Substitutions in a Minibinder Against the TonB C-Terminal Region

The target was the C-terminal region of a Flavobacterium TonB protein.

Target sequence: MKKIALLLLVLTATFATAQTGADNRIFSNKEIDVLPVPENGVTLADHFKKNFKPKEKPAEPIKVSFVIEKGGVLRDIKVFGELPDATKKEAVRVIKLLPKWKPGSKGGKTVRVLYTATLNP

Starting binder sequence: GLSLREFFEIAEKYHPFFRRKGLYPELEEFFRIVERYKRNGGEFSSEDIEQILEAFERFEKNKPELKRYLNREDYERLWEFLEFILEEVFQ

Backbone model:
């Protein structure tokens, strides 16, 4: 019990600085009014169905995340799940084929979005 | 249902391993995040989601050695806990 309480105390201050205002904040998909979408008008799901060519078909849905900046540029692409490394690399390649997105918005303001999606290619 | 006590017990039982692998900060962060999740009625903030995803990536990187070093039951419980957290992020 004492060790857990000590750990909790140490970590609380580090992330408060990330909330200095709406301009710096990253929002989740669920928190925003207008979702980010690829500029070319395709959905991420349809894009994956067309372009994702793994050597072995995934047994489970693929979880992906990335940050869409206010300028529509993607950062920090991650792929999760019980997948071969080559399949994860192929997923990253496919996401990078959509280099520019229309950014998300909240309250009429463009915001940074942590985009999360589960894909069934 | 997650048992934070069970997660903590595994972290302490295998403390030398987690410290050697540089995974101990991720464990500490998970404790804080789960406590916030409970207090927020079962929801993660976007900041906590970002940290969960970074940590999960590091745990995935170490998965083969985790599987070898932890006994089977502890490994399965640890990974079940981590996957529950990840599923909550993606639901």
């Amino acid at each position: 019990m004492k060790k857990i309480a000590l750990l909790l105390l140490v970590l609380t201050a580090t992330f408060a600085t990330a909330q200095t205002g709406a301009d710096n904040r990253i929002f989740s998909n669920k928190e925003i009014d207008v979702l980010p979408v690829p500029e070319n008008g395709v959905t991420l799901a349809d894009h994956f169905k067309k372009n994702f060519k793994p050597k072995e078909k995934p047994a489970e849905p693929i979880k992906v995340s990335f940050v869409i900046e206010k300028g529509g540029v993607l950062r920090d692409i991650k792929v999760f799940g019980e997948l071969p490394d080559a399949t994860k690399k192929e997923a990253v390649r496919v996401i990078k084929l959509l280099p520019k997105w229309k950014p998300g918005s909240k309250g009429g303001k463009t915001v940074r979005v942590l985009y999360t999606a589960t894909l069934n290619p | 249902g997650l048992s934070l006590r069970e997660f903590f017990e595994i972290a302490e039982k295998y403390h030398p391993f987690f410290r050697r692998k540089g995974l101990y900060p991720e464990l500490e962060e998970f404790f804080r995040i789960v406590e916030r999740y409970k207090r927020n009625g079962g929801e993660f903030s976007s900041e906590d989601i970002e940290q969960i995803l970074e940590a999960f990536e590091r745990f995935e990187k170490n998965k083969p050695e985790l599987k070898r070093y932890l006994n089977r039951e502890d490994y399965e419980r640890l990974w079940e806990f981590l996957e529950f957290i990840l599923e909550e992020v993606f639901q």

All structures and binding outcomes described here were predicted by computation, and none was measured.

The first candidate, E57R/Q91L, gave a large predicted loss. In the starting binder, E57 on helix 3 lay against target K78 and F80 and formed a salt bridge with K78, while the backbone of the terminal Q91 hydrogen-bonded to target K30. The candidate could not be placed reliably on the target. Arginine beside a lysine would turn attraction into repulsion, a plausible cause, although Q91L may have contributed. The starting design remained the baseline.

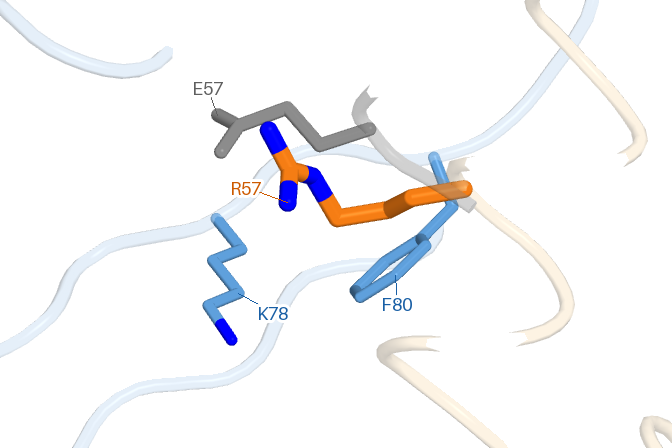
E57R near target K78 and F80, with the old side chain in gray, the new one in orange and target residues in blue. Dashes in these pictures mark polar contacts in a single prediction; the discussion ignores those that don't recur across predictions.

Q51V/E60W was disfavored by the calculation. Neither residue at binder position 51 made a lasting contact. E60, also on helix 3, had rested on target F80, hydrogen-bonded to the backbone of G81 and paired with K88. Tryptophan instead lay against target G81 and E82 in a different binding pose. Its bulky ring probably made a poor replacement for those polar interactions, and the candidate was dropped.

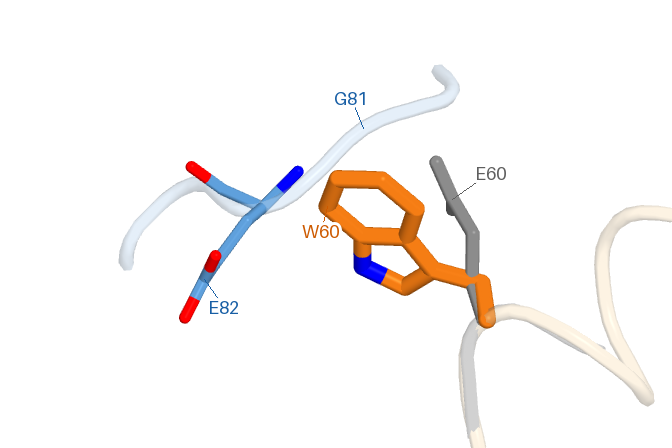
E60W with target G81 and E82, the old binder superimposed on the new pose.

F8W/Q91H left predicted binding essentially unchanged. Position 8, on binder helix 1, had no consistent target contact with either ring. H91 only grazed target K30, losing the backbone hydrogen bond, while a shift in pose let binder S46 hydrogen-bond to target E31. These changes may have offset each other, and neither substitution was kept.

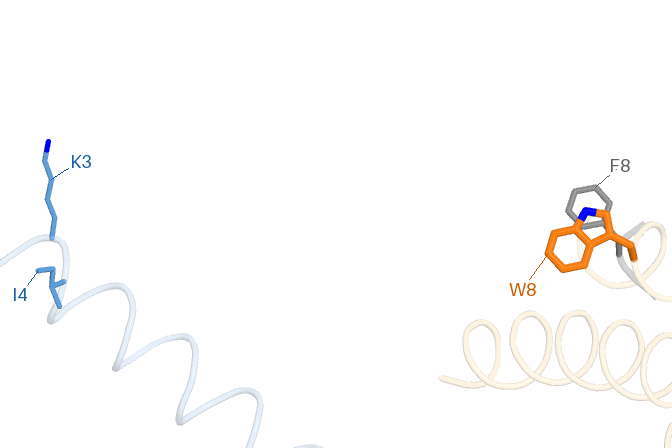
F8W shown with target K3 and I4.

E57D/E60Q produced a predicted gain. The shorter D57 still lay against target K78 but gave up the salt bridge and the contact with F80. Q60 lost the salt bridge to target K88, stayed on F80 and hydrogen-bonded to the backbone of V79 as well as G81. An amide can both donate and accept hydrogen bonds, which may suit this stretch of backbone. As the pose shifted, binder S46 exchanged its bond to the target I26 backbone for bonds to the S28 backbone and E31. The credit could not be divided between the substitutions, and both entered the baseline.

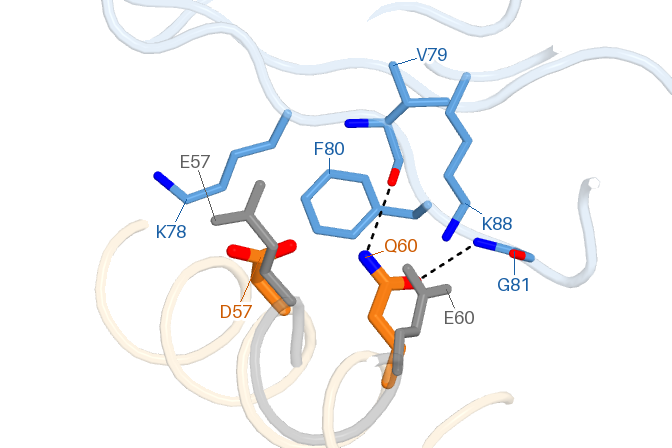
E57D/E60Q with target K78, V79, F80, G81 and K88.

S46M/Q60L was expected to hurt severely. Binder S46, on helix 3, had nestled against target F27 and S28 and hydrogen-bonded to S28 and E31, while Q60 held the backbone of target V79 and G81. No dependable complex was predicted for the candidate. Both replacements were hydrophobic, so the likely problem was the removal of side-chain hydrogen bonds at two separate sites. It was discarded.

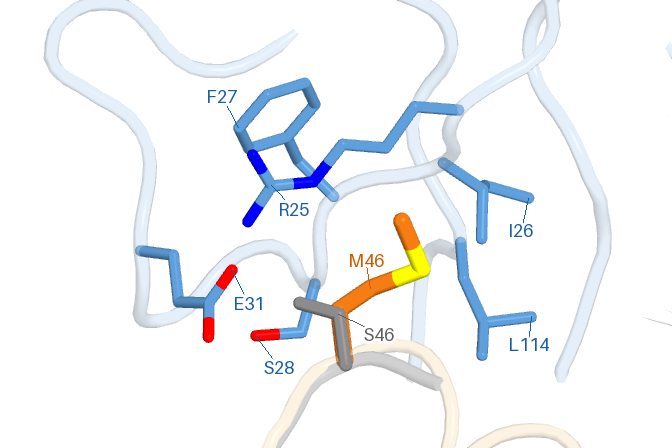
S46M superimposed on the earlier pose, with target R25, I26, F27, S28, E31 and L114.

A large predicted loss also followed E54Q/F90V. In the baseline, binder E54 on helix 3 formed a salt bridge with target K78, which the neutral Q54 scarcely reached. F90, on binder helix 4, had spread across target K63, V64, F80, T116 and A117. The smaller valine lost V64 and F80, presumably leaving this patch underfilled. Either change could have been responsible, and neither was retained.

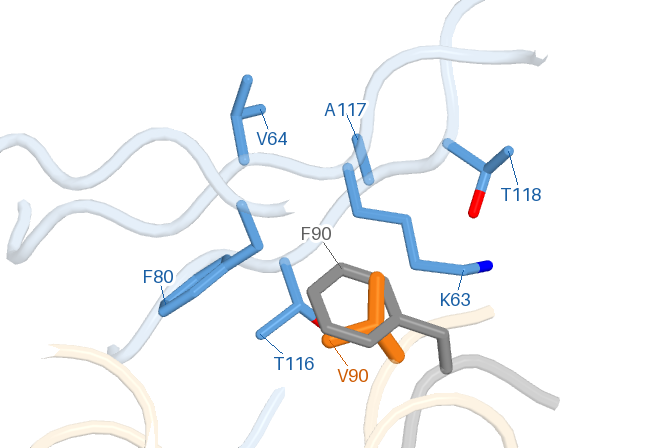
F90V with target K63, V64, F80, T116, A117 and T118.

The calculation strongly disfavored E54V/E87F, leaving the baseline as it was. V54 made only a glancing contact with target K78. On helix 4, binder E87 had formed a salt bridge with target K63, whereas phenylalanine found no stable partner. Each substitution thus removed an acid from beside a target lysine, apparently without gaining hydrophobic packing in return.

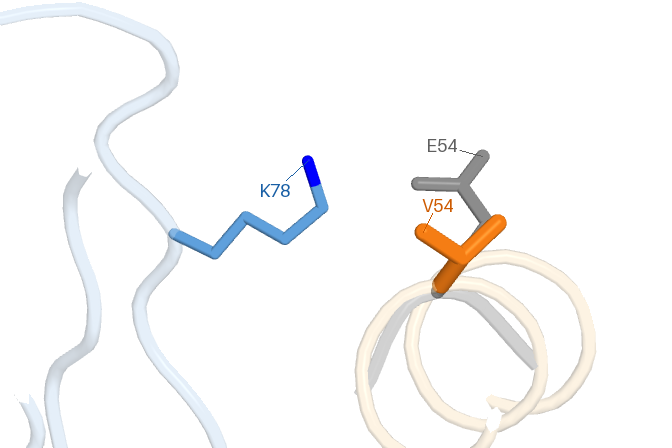
E54V beside target K78.

S46W/L86V brought a steep predicted loss and was set aside. Binder S46 had hydrogen-bonded to target S28 and E31, and L86 on helix 4 had rested against target K63 and F80. The candidate yielded no trustworthy pose. Tryptophan, like methionine before it, may have been too large for the serine's site, while valine may have fallen short of the surface that leucine covered.

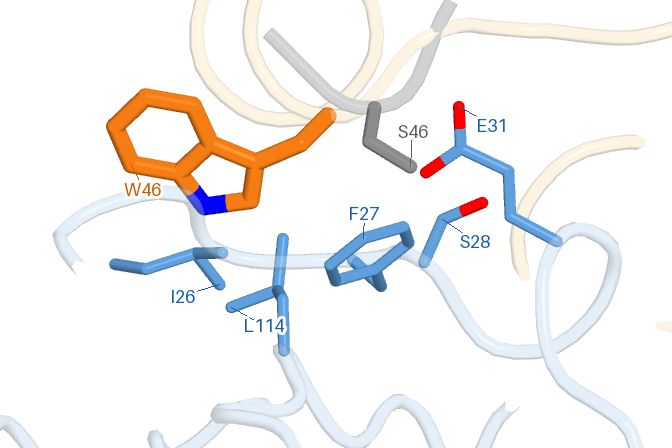
S46W with target I26, F27, S28, E31 and L114.

E12R/Y24I made no appreciable difference to the prediction. These positions, on binder helices 1 and 2, lacked persistent target contacts before and after substitution. That probably explained why even a charge reversal was tolerated. The baseline stood.

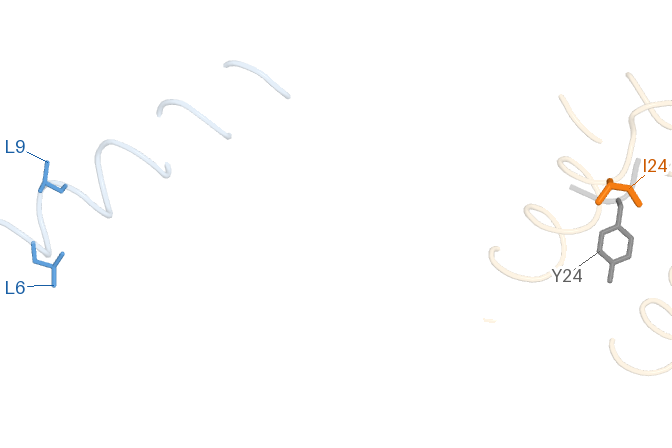
Y24I shown with target L6 and L9.

I49T/K63R was likewise neutral in the calculation and was not adopted. Both positions lay on binder helix 3. Threonine, branched like isoleucine but smaller, preserved the packing against target L114. Arginine preserved the salt bridge that binder K63 had made with target E82, as might be expected when one positive side chain replaces another.

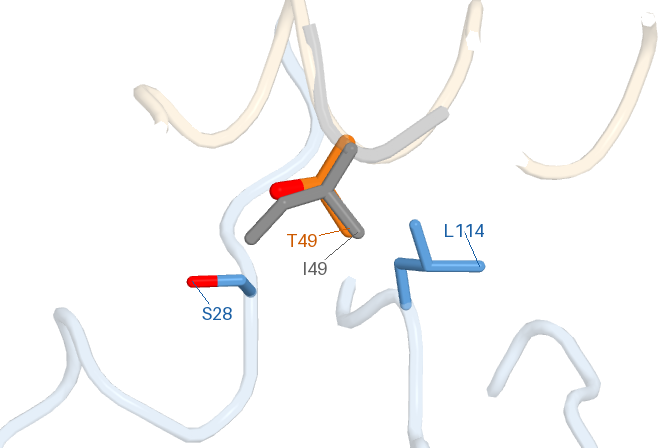
I49T with target S28 and L114.

H15E/K63R was favored by the calculation and became the baseline. Binder R63 again kept the salt bridge to target E82, and position 15 on helix 1 had no regular target contact as either histidine or glutamate. The pose shifted, but the contacts did not explain the gain. Because K63R had just appeared in a neutral candidate, an indirect effect of H15E was possible, though neither substitution was tested alone.

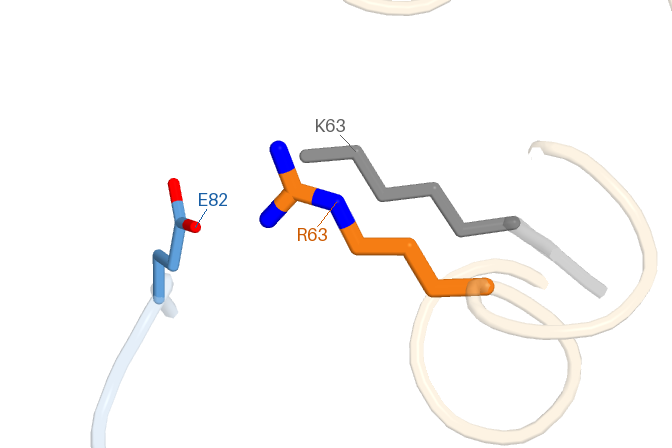
Binder K63R beside target E82.

I49A/E87W led to a large predicted loss and was rejected. The baseline had binder I49 against target L114 and binder E87 paired with target K63, but the candidate's placement was too uncertain to assign contacts. Alanine may have been too small to provide the packing that threonine had preserved. Tryptophan, like phenylalanine earlier, offered the target lysine no negative charge.

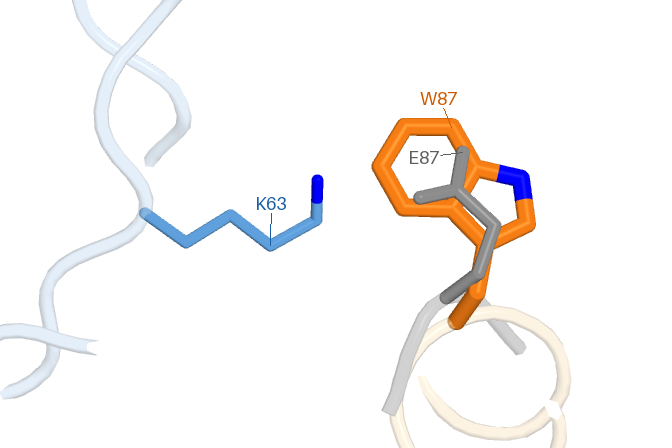
E87W superimposed on the earlier pose, with target K63.

F90T/Q91E was also expected to hurt badly. Binder F90 had covered the patch around target V64 and F80, and the Q91 backbone had bonded to target K30. No credible pose emerged, and the baseline was retained. Since the K30 bond had been lost earlier without a net penalty, the likelier cause was the exchange of a broad aromatic ring for a small polar side chain.

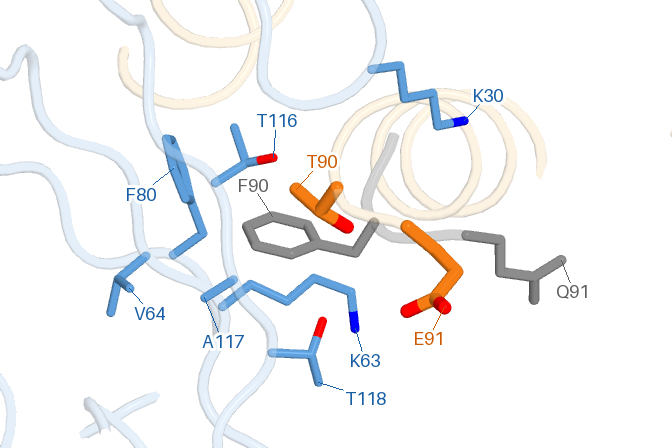
F90T/Q91E with target K30, K63, V64, F80, T116, A117 and T118.

R32W/D57E registered a predicted loss and was not carried forward. Binder R32, on helix 2, had lain against target L9, a contact that tryptophan did not maintain. E57 regained its salt bridge with target K78, while binder S46 switched from the backbone of target S28 back to that of I26. Restoring a salt bridge was therefore no guarantee of improvement. The longer acid may have seated helix 3 less well, or the lost L9 contact may have outweighed it.

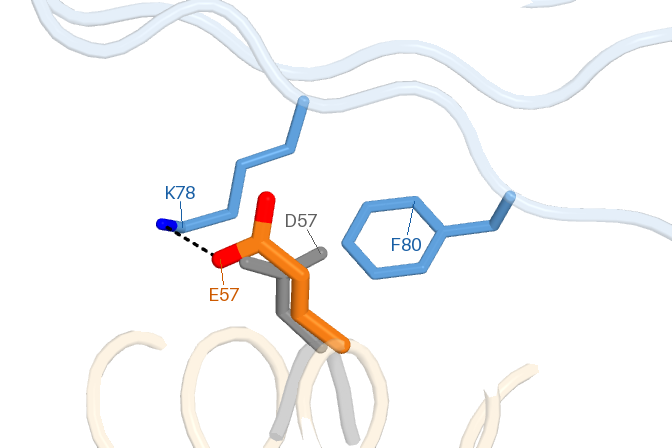
D57E with target K78 and F80.

The calculation disfavored R32E/F90M, so the baseline held. Binder E32 also lost the contact with target L9. In a shifted pose, M90 touched target K63 and T116 but no longer V64, F80 or A117. A flexible hydrophobic chain seemed unable to cover the same surface as the flat ring, although the change at position 32 may have shared the blame.

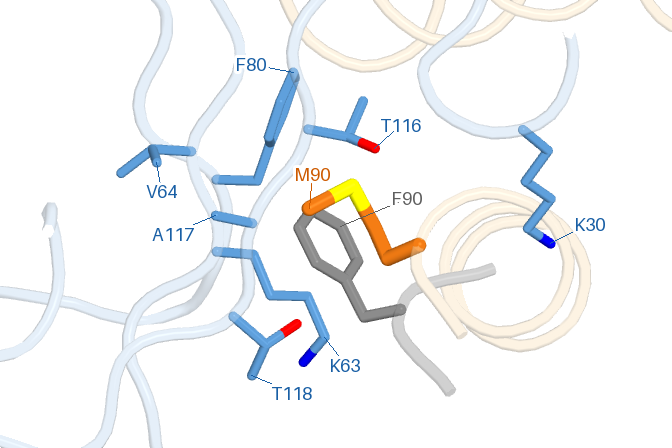
F90M with target K30, K63, V64, F80, T116, A117 and T118.

E47Q/L53D caused a large predicted loss and was discarded. On helix 3, binder E47 had formed a salt bridge with target R25, and L53 had packed against target F80 and L114. The candidate had no reliable binding arrangement. Burying a carboxylate against two hydrophobic side chains would be costly, and neutralizing E47 could have added to the penalty.

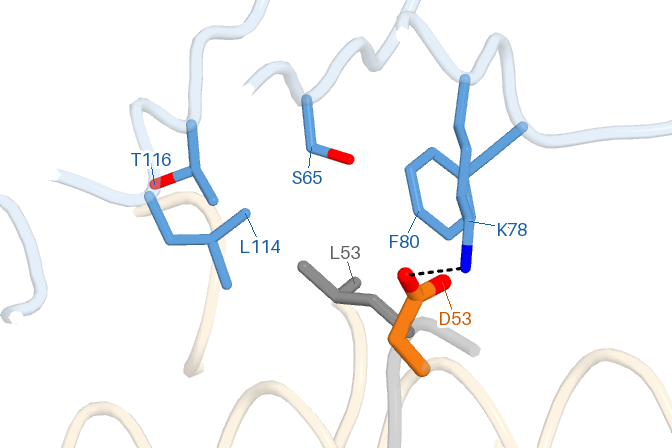
L53D with target S65, K78, F80, L114 and T116.

F8V/E54D was expected to help and became the baseline. Binder position 8 still had no lasting target contact. E54 had by now only brushed target K78, whereas D54 formed a salt bridge with it, despite lying near the like-charged target D76. The pose shifted, bringing binder E26 against target L8 and binder Y69 against target K3. The shorter acid may have fitted better, but an indirect contribution from F8V could not be excluded.

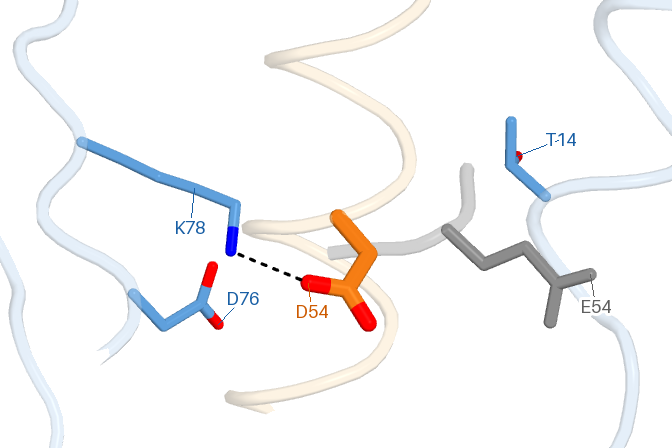
E54D with target T14, D76 and K78, the old binder superimposed on the new pose.

This design was the best overall. It carried F8V/H15E/E54D/E57D/E60Q/K63R and showed a large predicted gain over the start, with a confidently modelled interface.

Final binder sequence: GLSLREFVEIAEKYEPFFRRKGLYPELEEFFRIVERYKRNGGEFSSEDIEQILDAFDRFQKNRPELKRYLNREDYERLWEFLEFILEEVFQ

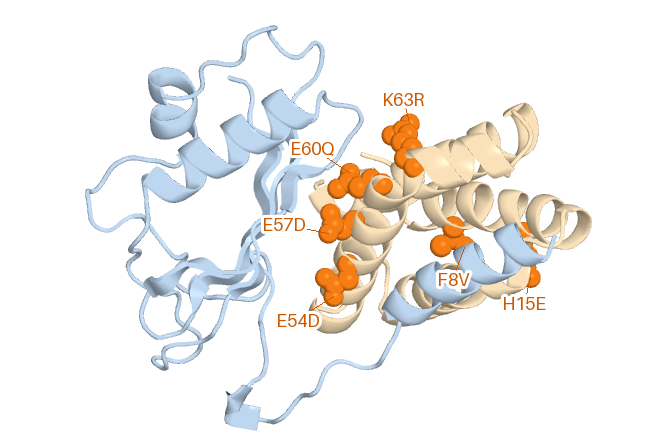
The final complex, with the target in pale blue, the binder in pale orange and side chains that differ from the start as orange spheres.

Because substitutions were made in pairs, the preferences at individual positions remained inferences. The predictions favored a hydrophobic center around target F80 and L114, supplied by binder L53, F56 and L86, with isoleucine or threonine at 49 and phenylalanine at 90 reaching across to target V64, T116 and A117. Around this center they favored a small hydrogen-bonding serine at binder position 46 for the target's I26–S28 loop, and glutamine at 60 for the backbone of target V79 and G81. The favored charges complemented the target: aspartates at binder positions 54 and 57 beside target K78, glutamate at 87 for target K63, and arginine or lysine at 63 for target E82. In the final model, binder helices 2 and 3 also lay along the target's N-terminal helix, including F59 against target L11 and F30 against target F15, though these contacts were little explored.

The calculations disfavored candidates with bulky side chains at binder position 46, hydrophobic ones at 60, a charge at 53, alanine at 49 or valine, threonine or methionine at 90. They also disfavored those that removed the acids facing target K78 and K63, or placed a positive charge beside K78.